Response regulatory domain minibinder: mutant notes

The target is a response regulatory domain-containing protein from an unclassified candidate division Zixibacteria bacterium.

Target sequence: MDSILIVDDEEYILELYQKELRDEGYEVKLARNNAEALKMAEKENINLVVLDIKLSGEEDGLQTLTELKKQNKDLPVILNSGYSTYKNNFQTWLADAYLVKSSNLSELKNKIHSLLSR

Starting binder, the first parent sequence: SYVDRYDFEPRLRRRVERFLAYLERRVERALREIGGDERALERAIDELYAASEAFLYSLGGVDPDQFKDVGLVLSAFSIDAERALREHYRANQ

A model of the two together, with the target as the first chain:
């Protein structure tokens, strides 16, 4: 029913998240870069985005976040980071949540359920 | 214009426009002063984001939707400004 877009350039993350979120009953779409993510969010019915802050070794995730929110301010976006602390940057305030990447996806699943229930 | 995309309350719009004018002057100065100095580049970029954060903290009593819109304005400006600063730096290598 609900469709989740996962944006990450790490194939392992895409495979893990797709499996785990499909097991929760979500439709899952995958994007590997900014252009794919923006195209999918515009063209398809996406209900939530999980977005890696760093794509392709650059810090482009905040640009993607800004563009997604410009297209649809109400689209929930979860920032997903390999760091427990990101450099203090007001752009992260545009996201609906900030999570640290973990092999345990319980926190991510809980946040997804919470944001989609609003 | 960055602010024209949104329907801001008039008083807030004027505050955001004045702040953007300030940021524009800072970026113009930085473009004249950075040259090929990487430390000057990174300092200018850090100051751009810090000023925007401080401005957002200064917005008391603002409607939540308008607060988000200000954030989007500042983020869009900051992305464009950072790109301009980095392009200038690369041209001076």

Structures and outcomes here are all computed: each effect is a structure prediction model's judgement of the interface, and no experiment has confirmed any of them.

1. Here the swap leucine 74 to phenylalanine, in the binder's helix 3, is predicted to keep binding steady, and the parent sequence stays as it is. Leu74 packs against the target's Phe90, and Phe74 does the same. Nearby, binder Arg5 loses a side-chain hydrogen bond to the backbone of target Lys70, while binder Leu72 gains packing on target Thr66. Both side chains are large and apolar, which probably explains why either suits Phe90.

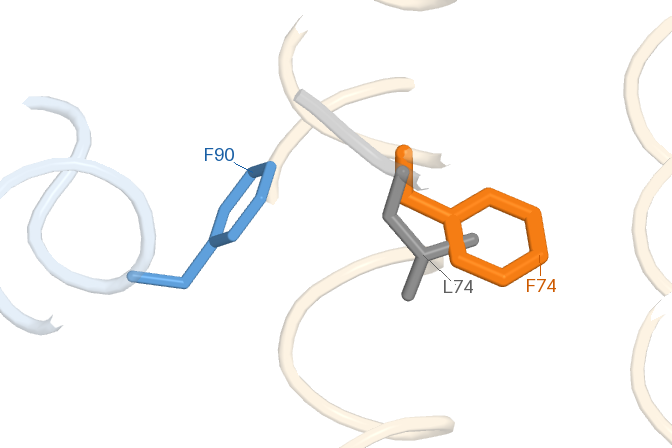
Leucine 74 to phenylalanine in the binder, old side chain gray and new one orange, with target Phe90 in blue. The close-ups each come from a single predicted structure, whose polar contacts are dashed; the text counts only contacts that most of the models share.

2. Carrying tyrosine 49 to alanine, in helix 2, the binder is expected to attach less firmly, so the swap is dropped. In the parent sequence Tyr49 lies against Phe90 and Gln91 of the target. Ala49 keeps only a marginal contact with Phe90, and binder Glu53 loses its packing there too, although binder Ser78 picks some up. The likely reason is size: alanine is too small to replace the tyrosine ring.

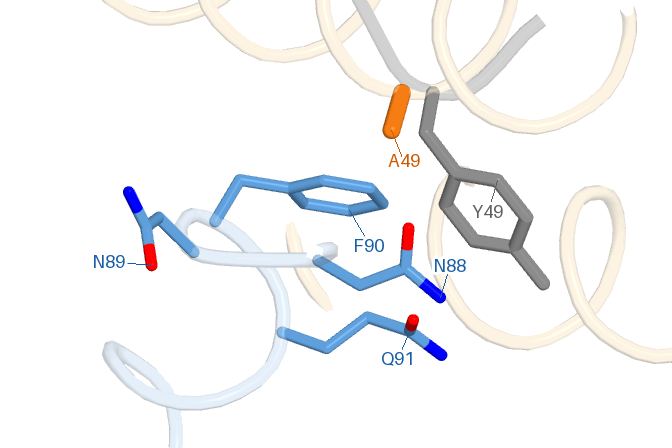
Tyrosine 49 to alanine, drawn with target Asn88, Asn89, Phe90 and Gln91.

3. Predicted affinity for the variant with serine 75 to alanine and serine 78 to valine, both in helix 3, goes down sharply, and neither swap is kept. Ser75 hydrogen-bonds to target Thr66 and Gln91 and packs on Thr66 and Phe90, whereas Ser78 only grazes Phe90. The model finds no reliable placement for this mutant, so its contacts cannot be compared. Alanine has no hydroxyl to replace the hydrogen bonds of Ser75, which may contribute, but the two swaps are not separated.

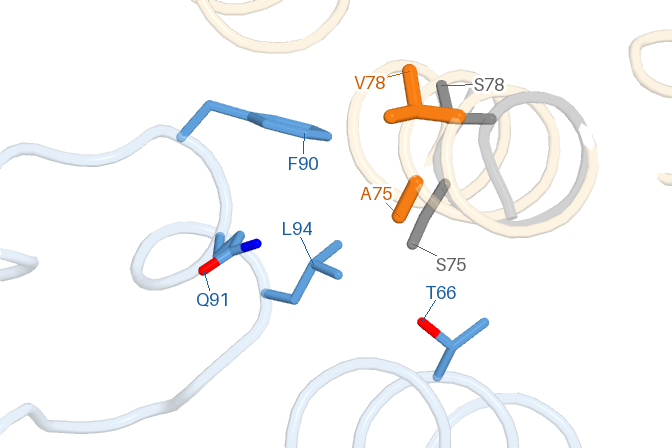
Serine 75 to alanine and serine 78 to valine, drawn with target Thr66, Phe90, Gln91 and Leu94.

4. In the variant with leucine 56 to valine (helix 2) and leucine 72 to tyrosine (helix 3), recognition of the target is predicted to be much poorer, and the parent sequence stands. Leu56 packs on target Phe90 and Trp93, and Leu72 on target Lys69, Lys73 and Leu94. With no dependable pose for the mutant, the loss cannot be traced to one position. Valine is smaller than leucine and tyrosine is bulkier and more polar, so either change could upset the packing.

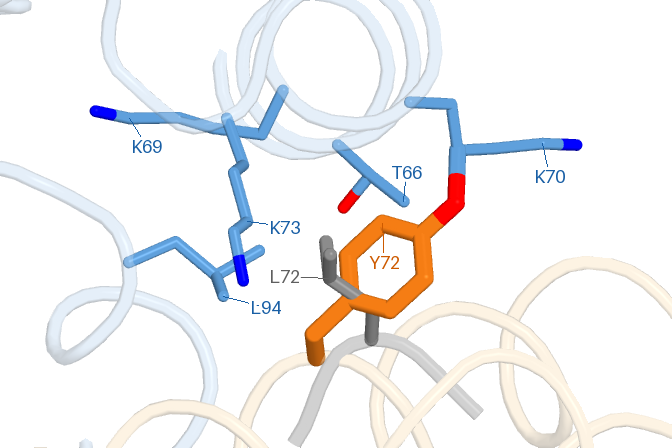
Leucine 72 to tyrosine, drawn with target Thr66, Lys69, Lys70, Lys73 and Leu94.

5. Here aspartate 65 to threonine and lysine 68 to arginine, near the start of helix 3, are together predicted to lower binding, and both are left out. Residue 65 stays at the fringe of target Lys73 before and after. Lys68 only brushes target Leu94, while Arg68 packs on Lys73 and its side chain hydrogen-bonds to that residue's backbone. The new contacts also bring two positive charges close together, and the aspartate's negative charge is gone, so a less favorable charge balance around Lys73 is a plausible cause.

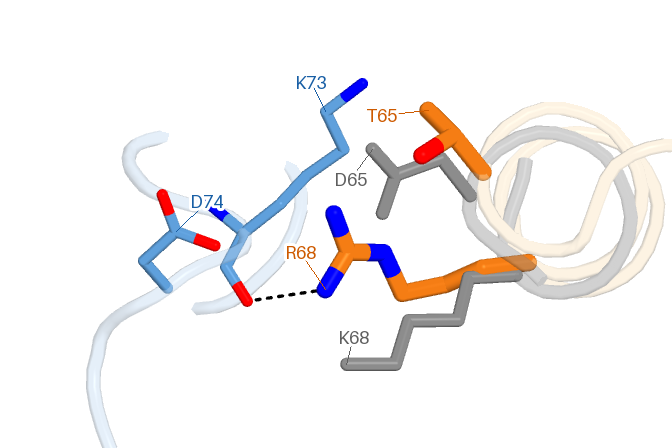
Lysine 68 to arginine and aspartate 65 to threonine, drawn with target Lys73 and Asp74.

6. Carrying serine 75 to histidine, in helix 3, the binder is expected to attach far less firmly, and the serine stays. As before, Ser75 offers hydrogen bonds to target Thr66 and Gln91 and packing on Thr66 and Phe90. No trustworthy pose emerges for the histidine mutant, so its own contacts are unknown. Since histidine can also form hydrogen bonds, its greater bulk is the likelier problem.

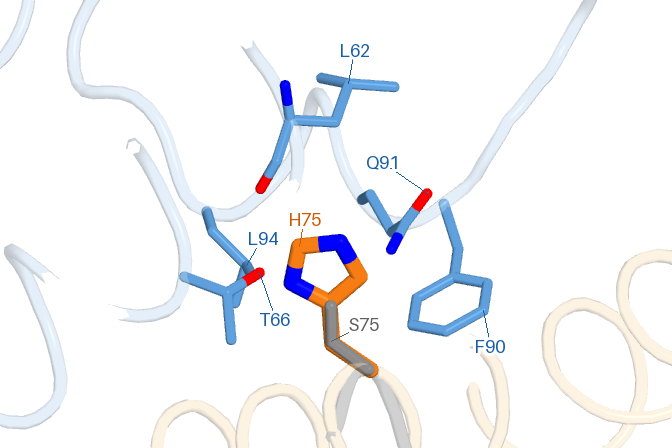
Serine 75 to histidine, the variant laid onto the earlier design's pose, with target Leu62, Thr66, Phe90, Gln91 and Leu94.

7. Predicted affinity for the variant with arginine 5 to asparagine and tyrosine 6 to glutamate, both in a loop, stays about the same, and the parent sequence is unchanged. Arg5 packs on target Lys70 and its side chain hydrogen-bonds to the Lys70 backbone; Tyr6 sits at the edge of the same lysine. Neither new residue holds a lasting contact with the target. The Arg5 contact may be worth little because it places one positive side chain beside another.

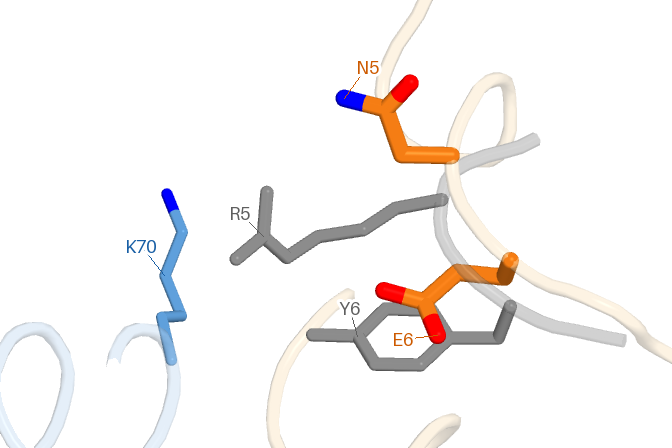
Arginine 5 to asparagine and tyrosine 6 to glutamate, drawn with target Lys70.

8. In the tyrosine 57 to arginine variant, on helix 2, recognition of the target is predicted to be better, and this mutant becomes the parent sequence. Tyr57 packs on target Trp93, and Arg57 packs on the same residue, so the list of contacts alone does not account for the gain. One possible reason is that a positively charged side chain can interact favorably with an aromatic ring such as tryptophan's.

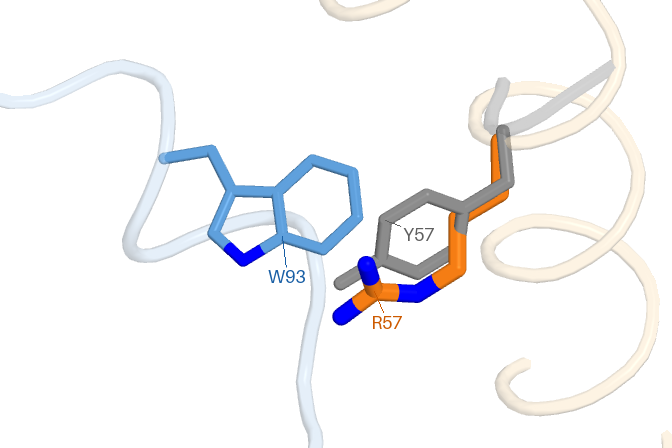
Tyrosine 57 to arginine, drawn with target Trp93.

9. Here aspartate 69 to methionine and arginine 83 to lysine, both in helix 3 and added to the Arg57 parent, are predicted to lower binding, and neither is carried forward. Asp69 forms a salt bridge with target Lys73; Met69 has no stable contact, and binder Leu72 also stops packing on Lys73. Residue 83 stays at the margin of target Gln63 either way. Losing the opposite charge beside Lys73 is the likely cause, though the pair is not separated.

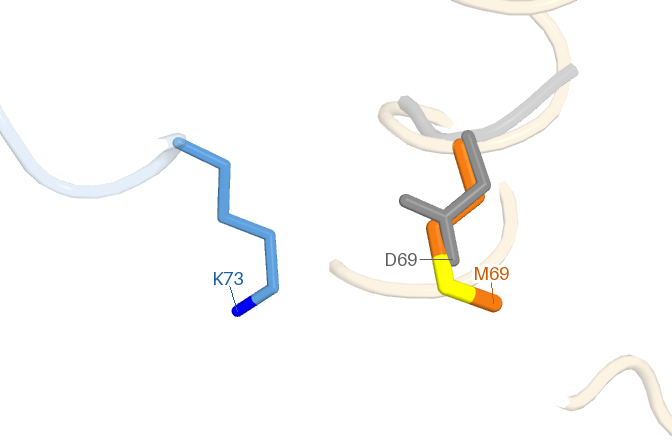
Aspartate 69 to methionine, drawn with target Lys73.

10. Carrying tyrosine 49 to alanine again, now alongside Arg57, the binder is still expected to attach less firmly, and the tyrosine stays. Packing on target Phe90 and Gln91 shrinks to a slight touch on Phe90, and binder Ser75 no longer packs on Phe90. As before, the missing bulk is the simplest explanation, and the arginine at 57 does not make up for it.

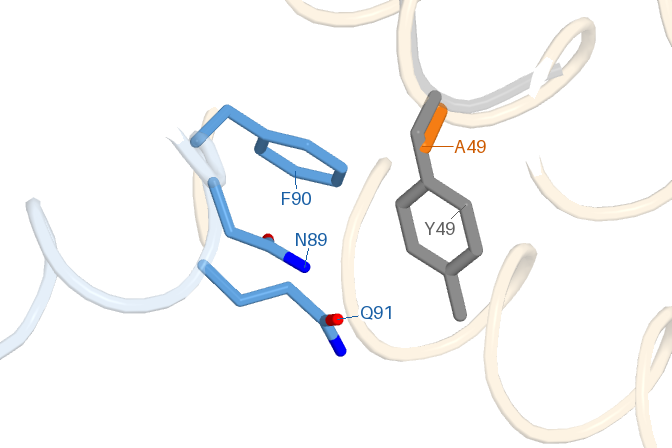
Tyrosine 49 to alanine in the Arg57 parent, drawn with target Asn89, Phe90 and Gln91.

11. Predicted affinity for the isoleucine 79 to valine variant, in helix 3, goes down, so isoleucine remains. Both side chains pack on target Gln63 and Thr66. Elsewhere, binder Ala76 gains packing on target Lys70 while Arg5 loses it. Valine is slightly smaller than isoleucine, so it may fill the same spot less completely.

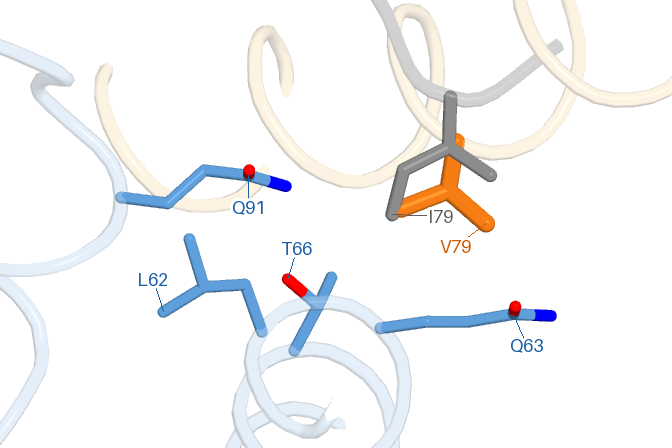
Isoleucine 79 to valine, drawn with target Leu62, Gln63, Thr66 and Gln91.

12. In the variant with phenylalanine 67 to isoleucine and leucine 74 to proline, both in helix 3, recognition of the target is predicted to be much poorer, and the parent sequence holds. Phe67 lightly meets target Trp93, and Leu74 packs on target Phe90. The mutant has no pose firm enough to read contacts from. Proline tends to disrupt helices, which makes it a likely culprit, but the isoleucine is not ruled out.

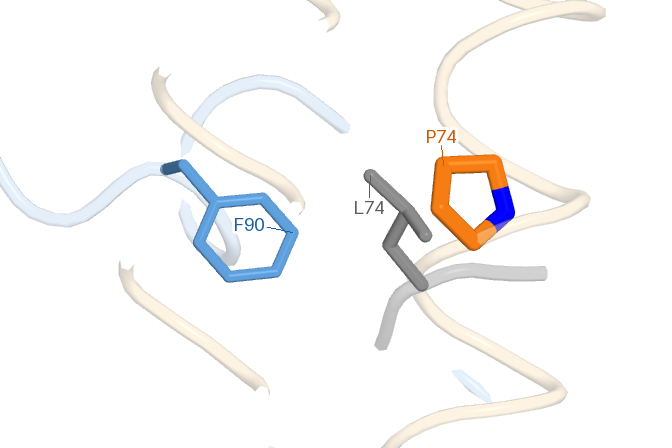
Leucine 74 to proline, drawn with target Phe90.

13. Here glycine 71 to isoleucine and serine 75 to valine, one turn apart in helix 3, are predicted to lower binding, and both are discarded. Gly71 barely reaches target Phe90 and Leu94; Ile71 packs on both and on Trp93. Val75 packs on target Thr66, Phe90 and Gln91 but loses the hydrogen bonds Ser75 makes to Thr66 and Gln91. Binder Arg5, Tyr49 and Leu72 each give up some packing as well. Valine's lack of a polar group may outweigh the added apolar contact, though the swaps are tested only together.

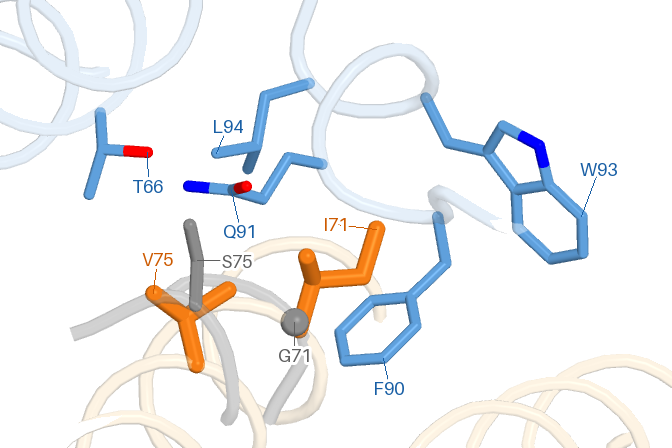
Serine 75 to valine and glycine 71 to isoleucine, drawn with target Thr66, Phe90, Gln91, Trp93 and Leu94.

14. Carrying arginine 57 to isoleucine (helix 2) and serine 75 to threonine (helix 3), the binder is expected to attach far less firmly, and the parent sequence keeps both residues. Arg57 packs on target Trp93, and Ser75 hydrogen-bonds to target Thr66 and Gln91. The model gives no confident picture of the mutant. Isoleucine removes the positive charge beside the tryptophan, while threonine keeps a hydroxyl but adds bulk; which matters more is unresolved.

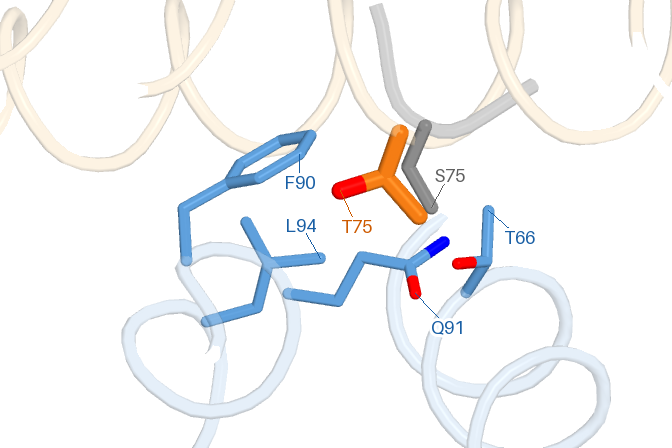
Serine 75 to threonine, drawn with target Thr66, Phe90, Gln91 and Leu94.

15. Predicted affinity for the serine 78 to glutamine variant, in helix 3, goes down, and serine is retained. Ser78 lightly touches target Phe90; Gln78 lightly touches Phe90 and Gln91. Binder Tyr49 even gains packing on target Asn89 and a hydrogen bond to Gln91. These contacts do not explain the loss, although the longer side chain may be a poor fit at this edge.

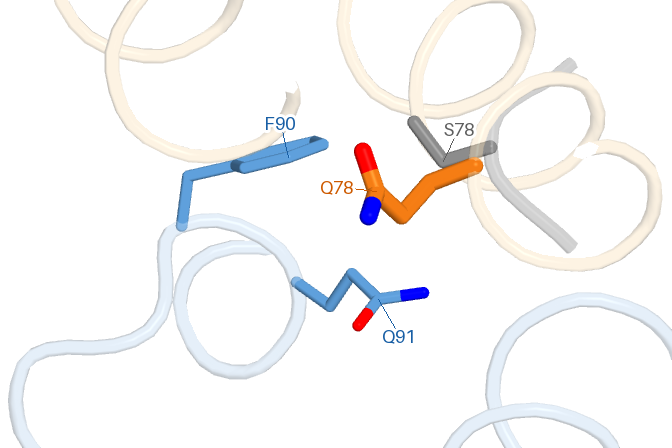
Serine 78 to glutamine, drawn with target Phe90 and Gln91.

16. In the alanine 76 to phenylalanine variant, in helix 3, recognition of the target is predicted to be much poorer, and alanine stays for now. Ala76 only just meets target Thr66, whereas Phe76 packs on Thr66, Glu67 and Lys70. More contact clearly does not mean a better prediction here. The large ring may simply be too bulky for the space.

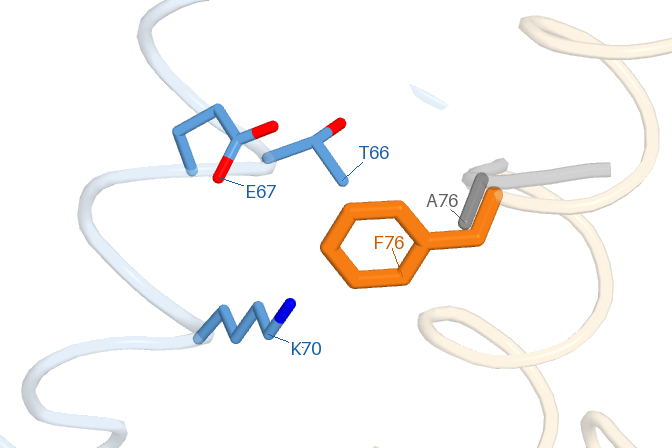
Alanine 76 to phenylalanine, drawn with target Thr66, Glu67 and Lys70.

17. Here glycine 71 to alanine and alanine 76 to isoleucine, both in helix 3, are together predicted to raise binding, and both join Arg57 in the new parent sequence. Residue 71 stays at the edge of target Phe90 and Leu94. Ile76 now packs on target Lys70, while binder Leu72 loses packing on Lys73. Ile76 may add apolar contact along the lysine's carbon chain without the bulk of phenylalanine, but the share owed to each swap is unknown.

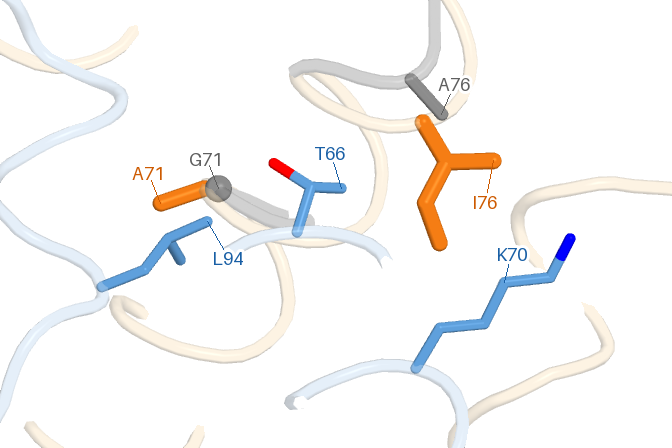
Alanine 76 to isoleucine and glycine 71 to alanine, drawn with target Thr66, Lys70 and Leu94.

18. Carrying tyrosine 49 to alanine (helix 2) and aspartate 65 to glutamate (helix 3), the binder is expected to attach less firmly, and neither swap is kept. In this parent Tyr49 packs on target Gln91, and Ala49 offers only a faint contact with Phe90. Residue 65 has no steady contact with the target in either form. The lost tyrosine bulk is therefore the likelier cause, though the pair alone cannot prove it.

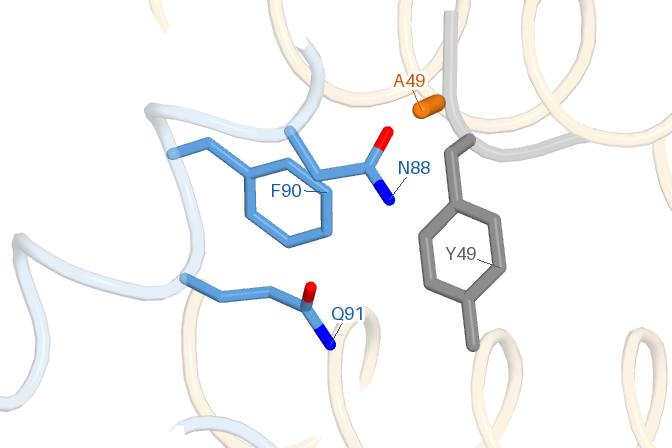
Tyrosine 49 to alanine, drawn with target Asn88, Phe90 and Gln91.

19. Predicted affinity for the variant with only tyrosine 49 to alanine, in the same parent, goes down too, and the tyrosine stays. Packing on target Gln91 gives way to a weak touch on Phe90. Binder Arg5 gains a side-chain hydrogen bond to the Lys70 backbone but loses its packing on that residue. The shift at Arg5 evidently does not offset the smaller side chain at 49.

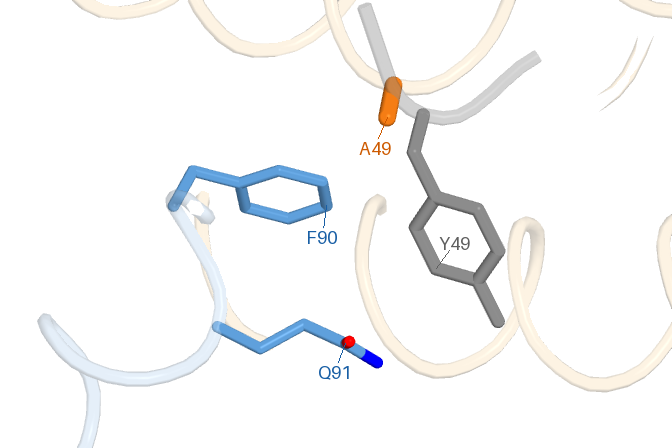
Tyrosine 49 to alanine on its own, drawn with target Phe90 and Gln91.

The best design overall is the last parent sequence, carrying tyrosine 57 to arginine, glycine 71 to alanine and alanine 76 to isoleucine. It is predicted to bind far better than the starting binder.

Final binder: SYVDRYDFEPRLRRRVERFLAYLERRVERALREIGGDERALERAIDELYAASEAFLRSLGGVDPDQFKDVALVLSIFSIDAERALREHYRANQ

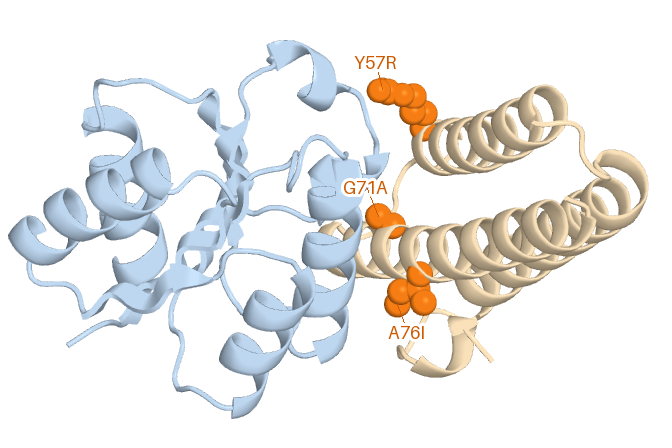
The whole final complex, target pale blue and binder pale orange, with the side chains that differ from the start as orange spheres.

What this target wants from a binder

The predictions favor two binder helices covering the target's Phe90, Gln91 and Trp93 and the neighboring Thr66, Lys70 and Lys73. On helix 2, position 49 needs a large side chain: tyrosine to alanine is predicted to be worse in every parent tried. Position 57, against Trp93, favors arginine over tyrosine.

On helix 3, position 75 favors a small, hydrogen-bonding serine. Alanine, histidine, valine and threonine all come out worse, though only histidine is tested alone. Position 74 accepts leucine or phenylalanine against Phe90; proline is best avoided, although it is tried only with another swap. Position 79 prefers isoleucine to valine. Position 76 appears to suit isoleucine, tested together with alanine 71, while phenylalanine is too much. Position 78 favors serine over glutamine.

Charge matters beside the target's lysines. An acid at 69 facing Lys73 looks worth keeping, and extra positive charge there looks risky, though both hints come from paired swaps. Leucines at 56 and 72 are also sensible to keep, since changing them together is predicted to be costly. The loop at 5 and 6 appears tolerant. Above all, more contacts do not guarantee a better prediction: size and chemistry have to fit as well.